User: The target is UPF0102 protein OP10G_1711 from Fimbriimonadaceae.

Target sequence: MPNLRSVGRLAEDRAADFLIQEGFTIVTRRYKARHGELDLIALEGDLLVFVEVKERRKAGYVPEESIGDAKRRSLFLAGQQYLADVEEPEREVRFDLITIDADGLRHYRDILSE

Starting nanobody, numbered sequentially like the target: QVQLVETGGGLVQPGGSLRLSCTASGFTSRIPYMTWYRQAPGKQRELVAVIALESGSTNYTDSVRGRFTISRDNTKNMVYLQMNSLKPEDTAVYYCNVNRGRSWGQGTQVTVSS

The predicted pose of the binder on its target:
């Protein structure tokens, strides 16, 4: 199997650095849940934010499409497992997306809200 | 079960320093971060500082940035708040917490008075 860790790690590092500059605190990276994973878990003040990171290297790529239903469900379940692990199952959380491509980094807030 | 004990408060003149300590016990779950809060008379409890225990990252509310330092000793369940250049506005009861949990200690009073 090709090792995708080195590519994803660089994008996650850039996303983490961006969030830190924006005043977030990164509390967990690459949290592994039973049926998925969370790339970054951060605090914006007291708000817990789960951040998905996507990278494309090709210049001129069109903006990211919305996250598909299967990925949305996986992110939601992983978030619930994290909240159970820290004994806060009713805690309010937010899911964000960071995209990185040749045109730069974009931060999309609250991507799992209806 | 979770017990939090804050110590190190006291009366100090403006410009002075204090070091607060937080001992935490009774945890059976993951502890990704610890926080200090404060509550002045007639005000709501506010975040002061956070430390991510896995990454070592820290963050501070703007009013204390550059004056306060949160740190953890090698026991991993003990957290400190070094408070320098204290101002009367820092007068409050200081509390620590784990994972934004519902259990709170009695806090430690800090009074900055000329």
């Amino acid at each position: 199997m090709p090792n995708l860790r080195s590519v994803g790690r660089l994008a996650e590092d850039r996303a983490a650095d961006f969030l830190i500059q924006e005043g977030f605190t990164i509390v967990t990276r690459r949290y592994k849940a039973r049926h998925g994973e969370l790339d970054l878990i951060a605090l914006e003040g007291d708000l817990l934010v789960f951040v998905e990171v996507k990278e494309r290297r090709k210049a001129g790529y069109v903006p990211e499409e919305s996250i598909g239903d299967a990925k949305r469900r996986s992110l939601f379940l992983a978030g619930q497992q994290y909240l159970a692990d820290v004994e806060e199952p009713e805690r309010e959380v937010r899911f964000d997306l960071i995209t990185i491509d040749a045109d730069g980094l974009r931060h999309y807030r609250d991507i799992l809200s209806e | 079960q979770v017990q939090l004990v804050e110590t190190g408060g006291g009366l100090v003149q403006p410009g002075g320093s204090l070091r607060l300590s937080c001992t935490a016990s009774g945890f059976t779950s993951r502890i990704p971060y610890m926080t200090w809060y404060r509550q002045a008379p007639g005000k709501q409890r506010e975040l002061v500082a956070v430390i991510a225990l896995e990454s070592g990252s820290t963050n501070y509310t703007d009013s204390v940035r550059g004056r306060f330092t949160i740190s953890r000793d090698n026991t991993k369940n003990m957290v400190y708040l070094q408070m320098n250049s204290l101002k009367p506005e820092d007068t409050a009861v200081y509390y620590c917490n784990v994972n934004r949990g519902r259990s709170w200690g009695q806090g430690t009073q800090v009074t900055v008075s000329s």

Expert: All structures and binding outcomes here are computed predictions, not measurements.

User: What does Ala52His+Gly101Arg+Arg102Glu do to the binder? Ala52 packs against target Val27, while Gly101 and Arg102 graze target Glu88.

Expert: The calculation strongly disfavors it and finds no reliable pose. Histidine may crowd Val27, or glutamate may repel Glu88, but the effects cannot be separated.

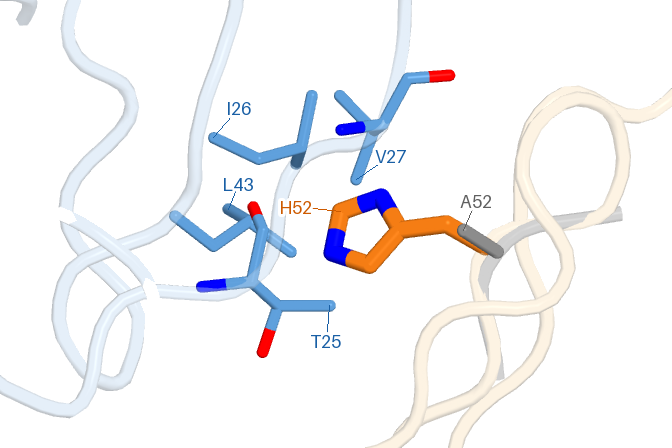
Ala52His (old side chain gray, new orange, target blue) is overlaid on the starting pose near target Thr25, Val27 and Leu43. The close-ups each come from a single predicted structure, whose polar contacts are dashed; the text follows the consensus of the predictions, so the two can differ.

User: And Thr28Ser+Asn59Leu? Binder Thr28 hydrogen-bonds to target Glu87, and Asn59 to target Thr25 and the Gly23 backbone.

Expert: This too is heavily disfavored, with no dependable placement. Leucine's side chain cannot make asparagine's hydrogen bonds, a plausible cost.

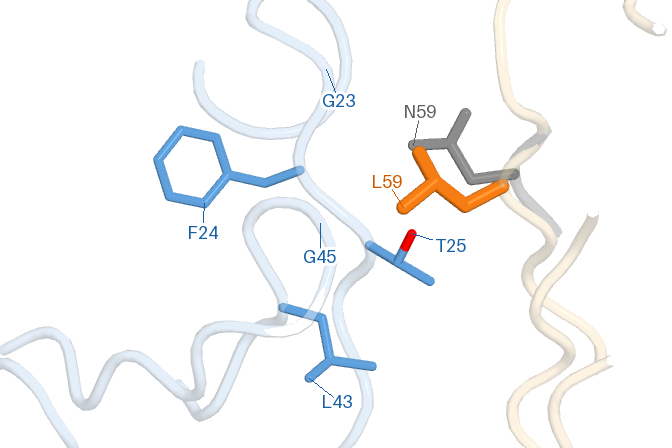
Asn59Leu is overlaid on the starting pose near target Gly23 and Thr25.

User: In CDR1, Ser29 rests against target Glu87 and Pro32 against target Val86. What about Ser29Arg+Pro32Phe?

Expert: The calculation favors it, making it the reference. Arg29 forms a salt bridge with Glu87, and Phe32 packs against target Val27, Thr28, Tyr31, Tyr82 and Val86, a largely hydrophobic patch that probably suits an aromatic ring. Binder Glu54 and Arg102 also gain polar contacts, so credit is hard to assign.

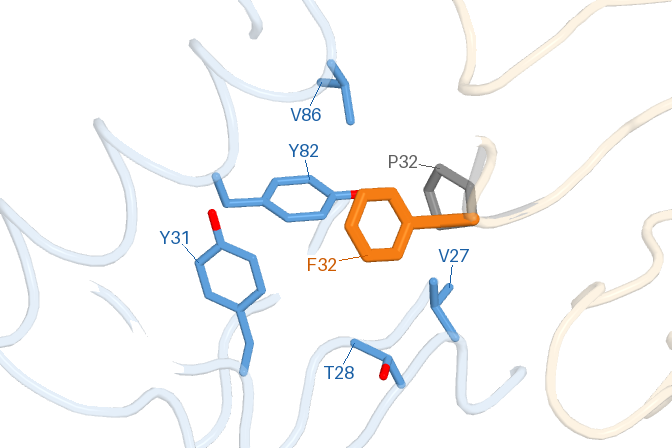
Pro32Phe is shown with target Val27, Thr28, Tyr31, Tyr82 and Val86.

User: Ala52 in CDR2 now only brushes target Ile26 and Val27. How does Ala52Thr fare?

Expert: It is favored and becomes the reference. Threonine lightly touches those residues and target Thr25. Binder Glu54 gains packing on target Thr28, while Arg102 loses a salt bridge to target Glu88. The fit against the strand may improve, though the contacts offer no clear explanation.

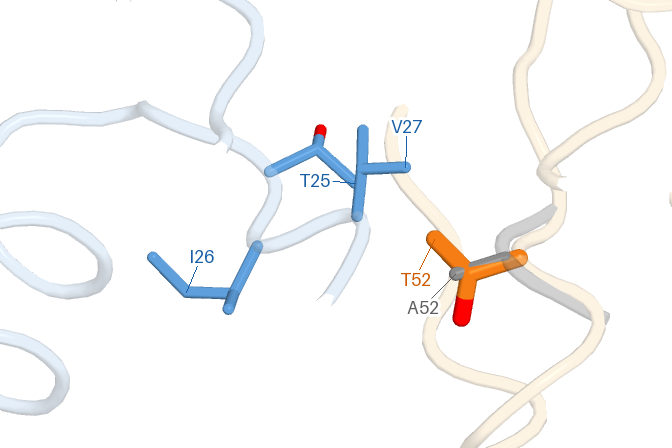
Ala52Thr is shown beside target Thr25, Ile26 and Val27.

User: What about Arg30Tyr+Arg100Gln? Arg30 grazes target Thr28; Arg100 forms a salt bridge with target Asp46 and lies against the like-charged target Arg91.

Expert: The variant is strongly disfavored. Tyr30 packs on target Asp85, and Gln100 hydrogen-bonds to Asp46 and Arg91. These may not repay the lost salt bridge, or binder Glu54's lost hydrogen bond.

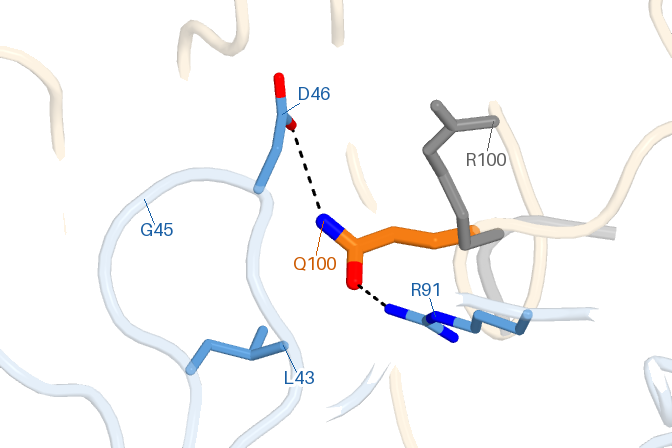
Arg100Gln is shown with target Leu43, Asp46 and Arg91.

User: And Arg29Phe+Asn99Asp? Binder Arg29 pairs with target Glu87, and Asn99 packs on target Val86.

Expert: The calculation disfavors it sharply, giving no trustworthy pose. Aspartate puts a negative charge beside hydrophobic Val86, near acidic target residues, which may be costly; phenylalanine could also contribute.

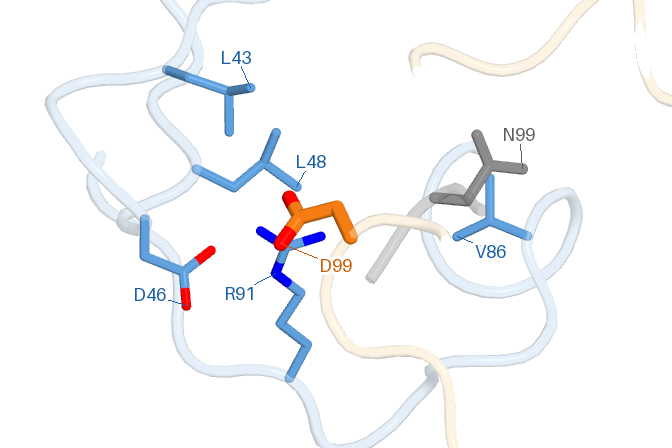
Asn99Asp is overlaid on the reference pose near target Asp46, Val86 and Arg91.

User: Glu54 packs against target Thr28 and hydrogen-bonds to it. What happens with Glu54Phe?

Expert: It is strongly disfavored. The ring only skims target Val27, Thr28 and Arg29, apparently giving up a hydrogen bond for little packing.

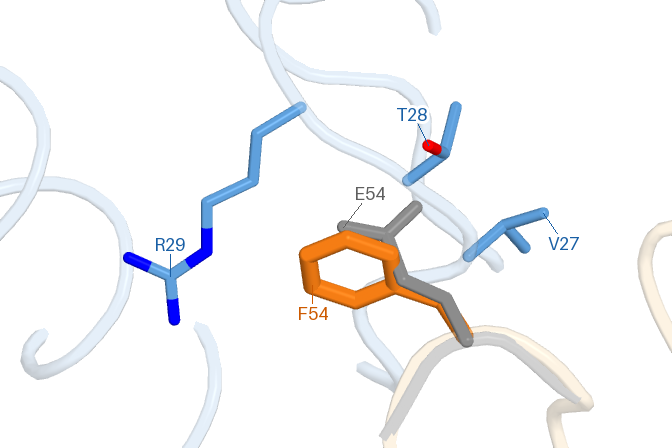
Glu54Phe is shown with target Val27, Thr28 and Arg29.

User: How about Phe32Ser+Gly101His? Phe32 covers the target patch around Tyr82, and Gly101 grazes target Glu88.

Expert: This pair is heavily disfavored. Ser32 hydrogen-bonds to Tyr82 and His101 packs on Glu88, but the ring's broad packing disappears, as does binder Glu54's hold on target Thr28. Uncovering the patch is a likely cause.

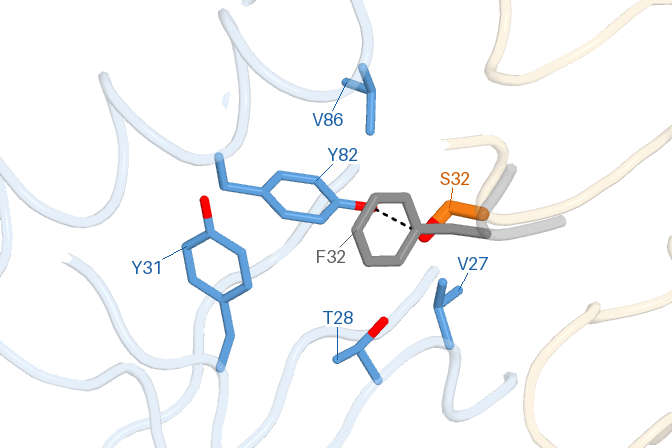
Phe32Ser is shown with target Val27, Tyr31, Tyr82 and Val86.

User: And Arg29Ser+Glu54Asp, changing the binder's partners for target Glu87 and Thr28?

Expert: The calculation is indifferent, so the reference stays. Ser29 hydrogen-bonds to the target Asp85 backbone, Asp54 keeps the bond to Thr28, and binder Arg102 regains its salt bridge. These polar contacts seem to compensate.

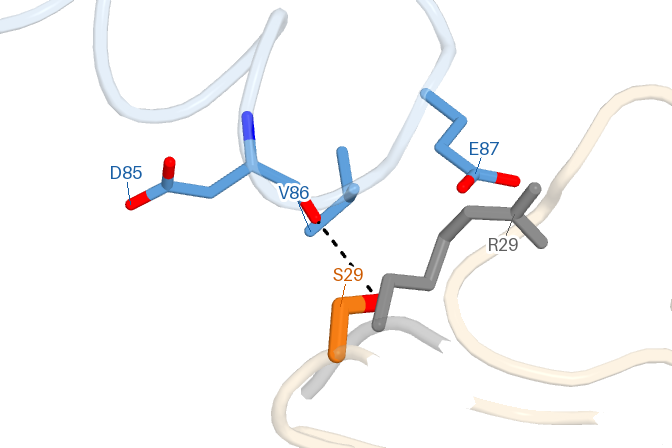
Arg29Ser is shown with target Asp85, Val86 and Glu87.

User: What of Tyr33Phe+Val50Ser+Arg100Tyr? Tyr33 packs on target Val27 and Leu43 and hydrogen-bonds to target Arg91. Val50 brushes target Thr25 and Leu43, and Arg100 pairs with target Asp46.

Expert: It is strongly disfavored, with no reliable pose. Removing both Tyr33's hydroxyl and Arg100's charge may strip away polar anchors.

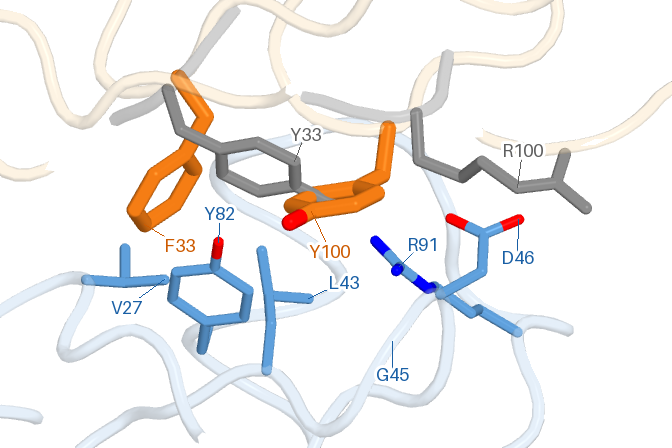
Arg100Tyr and Tyr33Phe are overlaid on the reference pose near target Leu43, Asp46 and Arg91.

User: Arg102 in CDR3 hydrogen-bonds through its backbone to target Glu88. Does Arg102Lys matter?

Expert: It is neither favored nor disfavored, and is not kept. Lysine preserves both the backbone bond and the charge, which probably explains the tie.

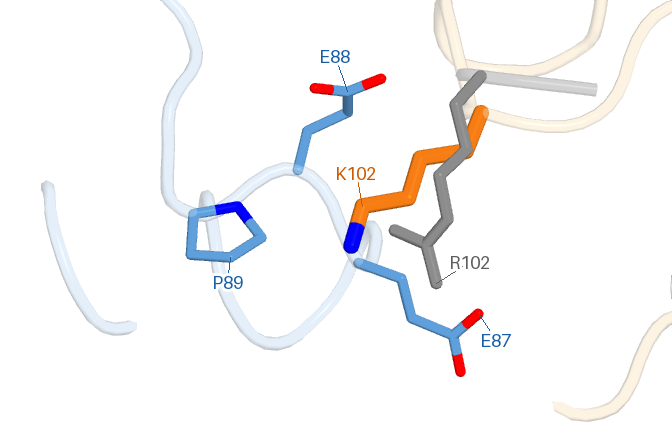
Arg102Lys is shown with target Glu87, Glu88 and Pro89.

User: And Arg29Tyr+Tyr33Phe? Binder Arg29 pairs with target Glu87, and Tyr33's hydroxyl reaches target Arg91.

Expert: The calculation strongly disfavors it. Tyr29 packs on target Val86 and Glu87, and Phe33 on target Val27, Leu43 and Leu48, but the salt bridge and hydrogen bond are gone. Since an earlier variant tolerates losing Arg29, suspicion falls on the missing hydroxyl or the new ring at 29.

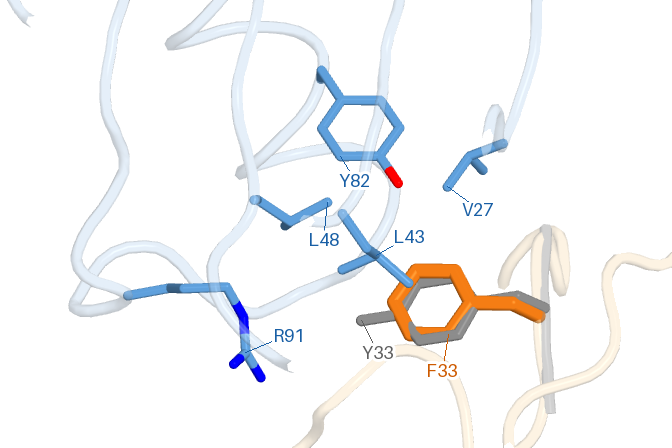
Tyr33Phe is shown with target Val27, Leu43, Leu48 and Arg91.

User: What about Gly101Pro, where glycine makes only glancing contact with target Glu88?

Expert: It is heavily disfavored, and no convincing pose emerges. Proline restricts the backbone and may distort CDR3 between the contacts at 100 and 102.

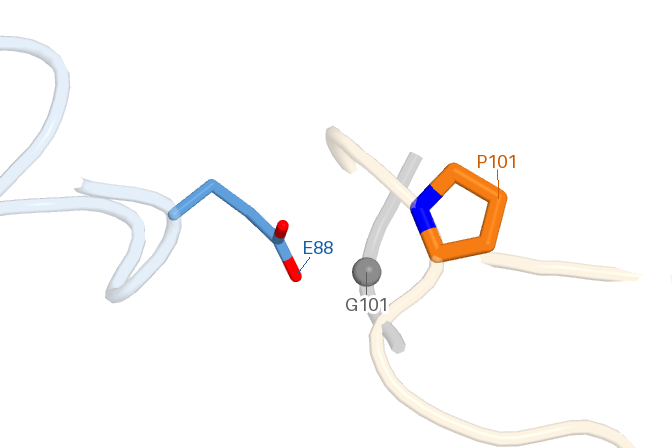
Gly101Pro is overlaid on the reference pose beside target Glu88.

User: And Arg29Gly+Thr52Ala+Arg102Lys? Binder Arg29 pairs with target Glu87, Thr52 skims the target strand at Val27, and Arg102's backbone bonds to target Glu88.

Expert: This variant is strongly disfavored. Gly29 hardly reaches the target, Ala52 packs on Val27, and binder Glu54 loses its packing on target Thr28. Lys102 keeps the backbone bond and is neutral alone, so undoing Thr52 or loosening CDR1 with glycine seems likelier to blame.

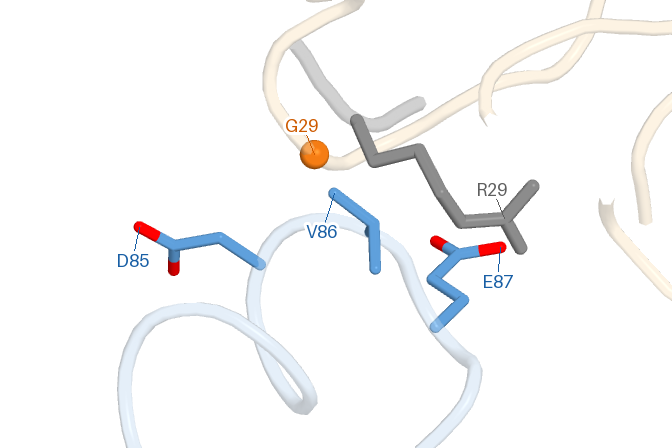
Arg29Gly is shown with target Asp85, Val86 and Glu87.

User: How does Leu53Ser+Gly101Asn+Arg102Ser do? Leu53 has no lasting target contact, Gly101 grazes target Glu88, and Arg102 bonds to it through the backbone.

Expert: It is favored by the calculation and becomes the reference. Ser102 keeps the backbone bond and adds a side-chain hydrogen bond to Glu88, while Asn101 only brushes it and Ser53 makes no steady contact. The added bond may help, but no variant isolates it.

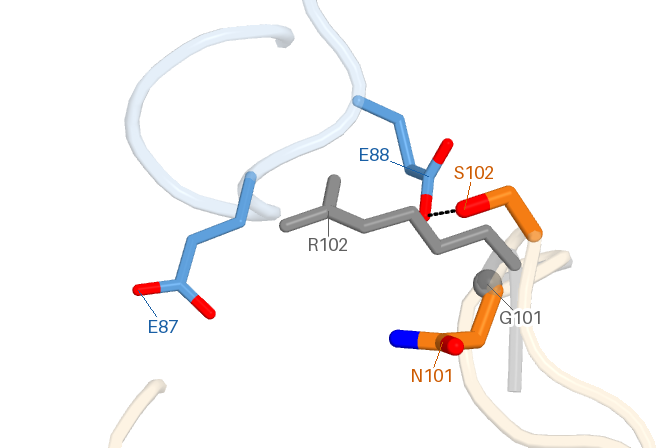
Arg102Ser and Gly101Asn are shown with target Glu87 and Glu88.

User: What about Thr28Val+Arg30Leu+Arg100Tyr? Binder Thr28 grazes target Glu87, Arg30 grazes target Thr28, and Arg100 contacts target Asp46 and Arg91.

Expert: The calculation disfavors it heavily and cannot place it confidently. Losing the Asp46 salt bridge is again a candidate, alongside a more hydrophobic CDR1.

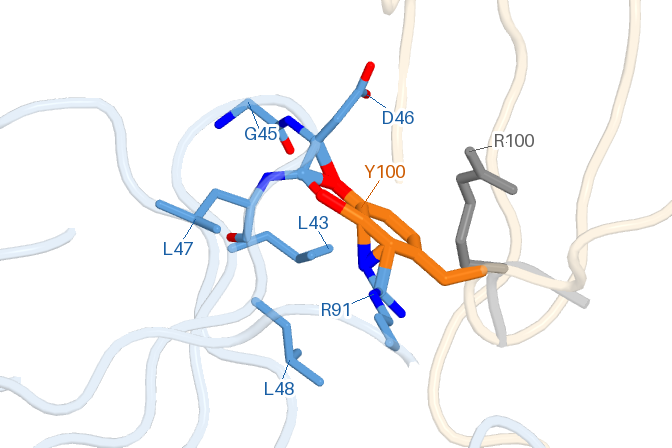
Arg100Tyr is overlaid on the reference pose near target Asp46 and Arg91.

User: And Arg29Gln? Binder Arg29 packs on target Asp85 and Glu87, forming a salt bridge with the latter.

Expert: It comes out about even, leaving the reference unchanged. Glutamine only brushes target Asp85, Val86 and Glu87, suggesting that this salt bridge adds little.

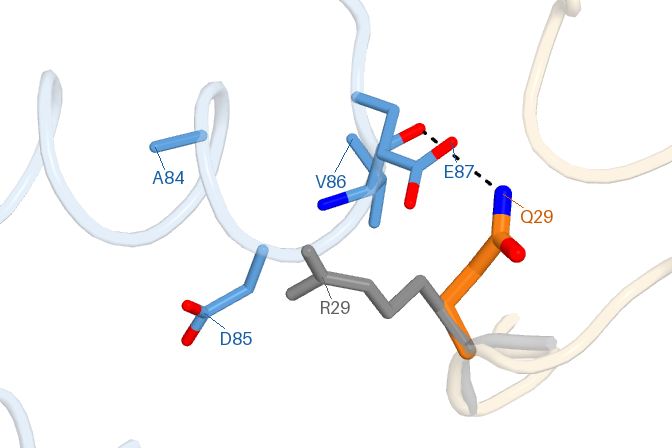
Arg29Gln is shown with target Asp85, Val86 and Glu87.

User: Which design is best overall?

Expert: The one carrying Ser29Arg+Pro32Phe+Ala52Thr+Leu53Ser+Gly101Asn+Arg102Ser. The calculation favors it by a wide margin over the start and predicts its interface confidently.

Final sequence: QVQLVETGGGLVQPGGSLRLSCTASGFTRRIFYMTWYRQAPGKQRELVAVITSESGSTNYTDSVRGRFTISRDNTKNMVYLQMNSLKPEDTAVYYCNVNRNSSWGQGTQVTVSS

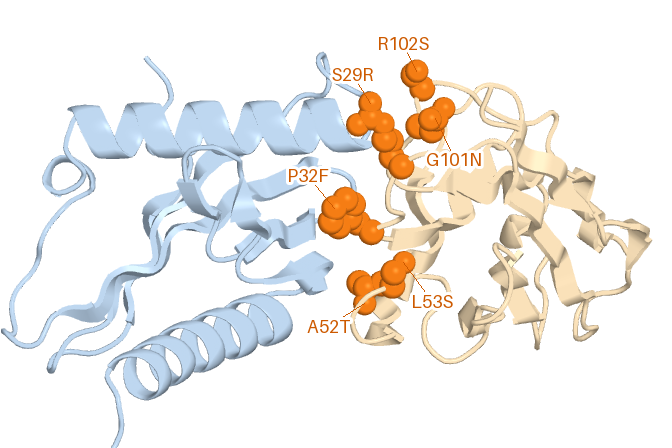
The final complex has the target in pale blue, the binder in pale orange and the changed side chains as orange spheres.

User: What does this target want from a binder?

Expert: The predictions favor an aromatic core with polar contacts around it. Binder Phe32 covers the target patch around Tyr82 and Val86, while Tyr33 lies on target Val27 and Leu43 and bonds to target Arg91. Threonine is preferred to alanine at 52, and glutamate or aspartate at 54 can hydrogen-bond to target Thr28.

The best design also has Arg100 paired with target Asp46, Asn59 bonded to target Gly23 and Thr25, Asn99 against target Val86, and Ser102 bonded to target Glu88, though these are changed only in combinations. Framework Tyr37 and Leu47 contact target Asp46 and Gly45 but go untested. Binder position 29 appears to tolerate several polar side chains.

The clearest things to avoid are phenylalanine at 54 and proline at 101. With less certainty, the predictions also discourage shrinking Phe32, removing Tyr33's hydroxyl, replacing Arg100, or putting a ring or glycine at 29.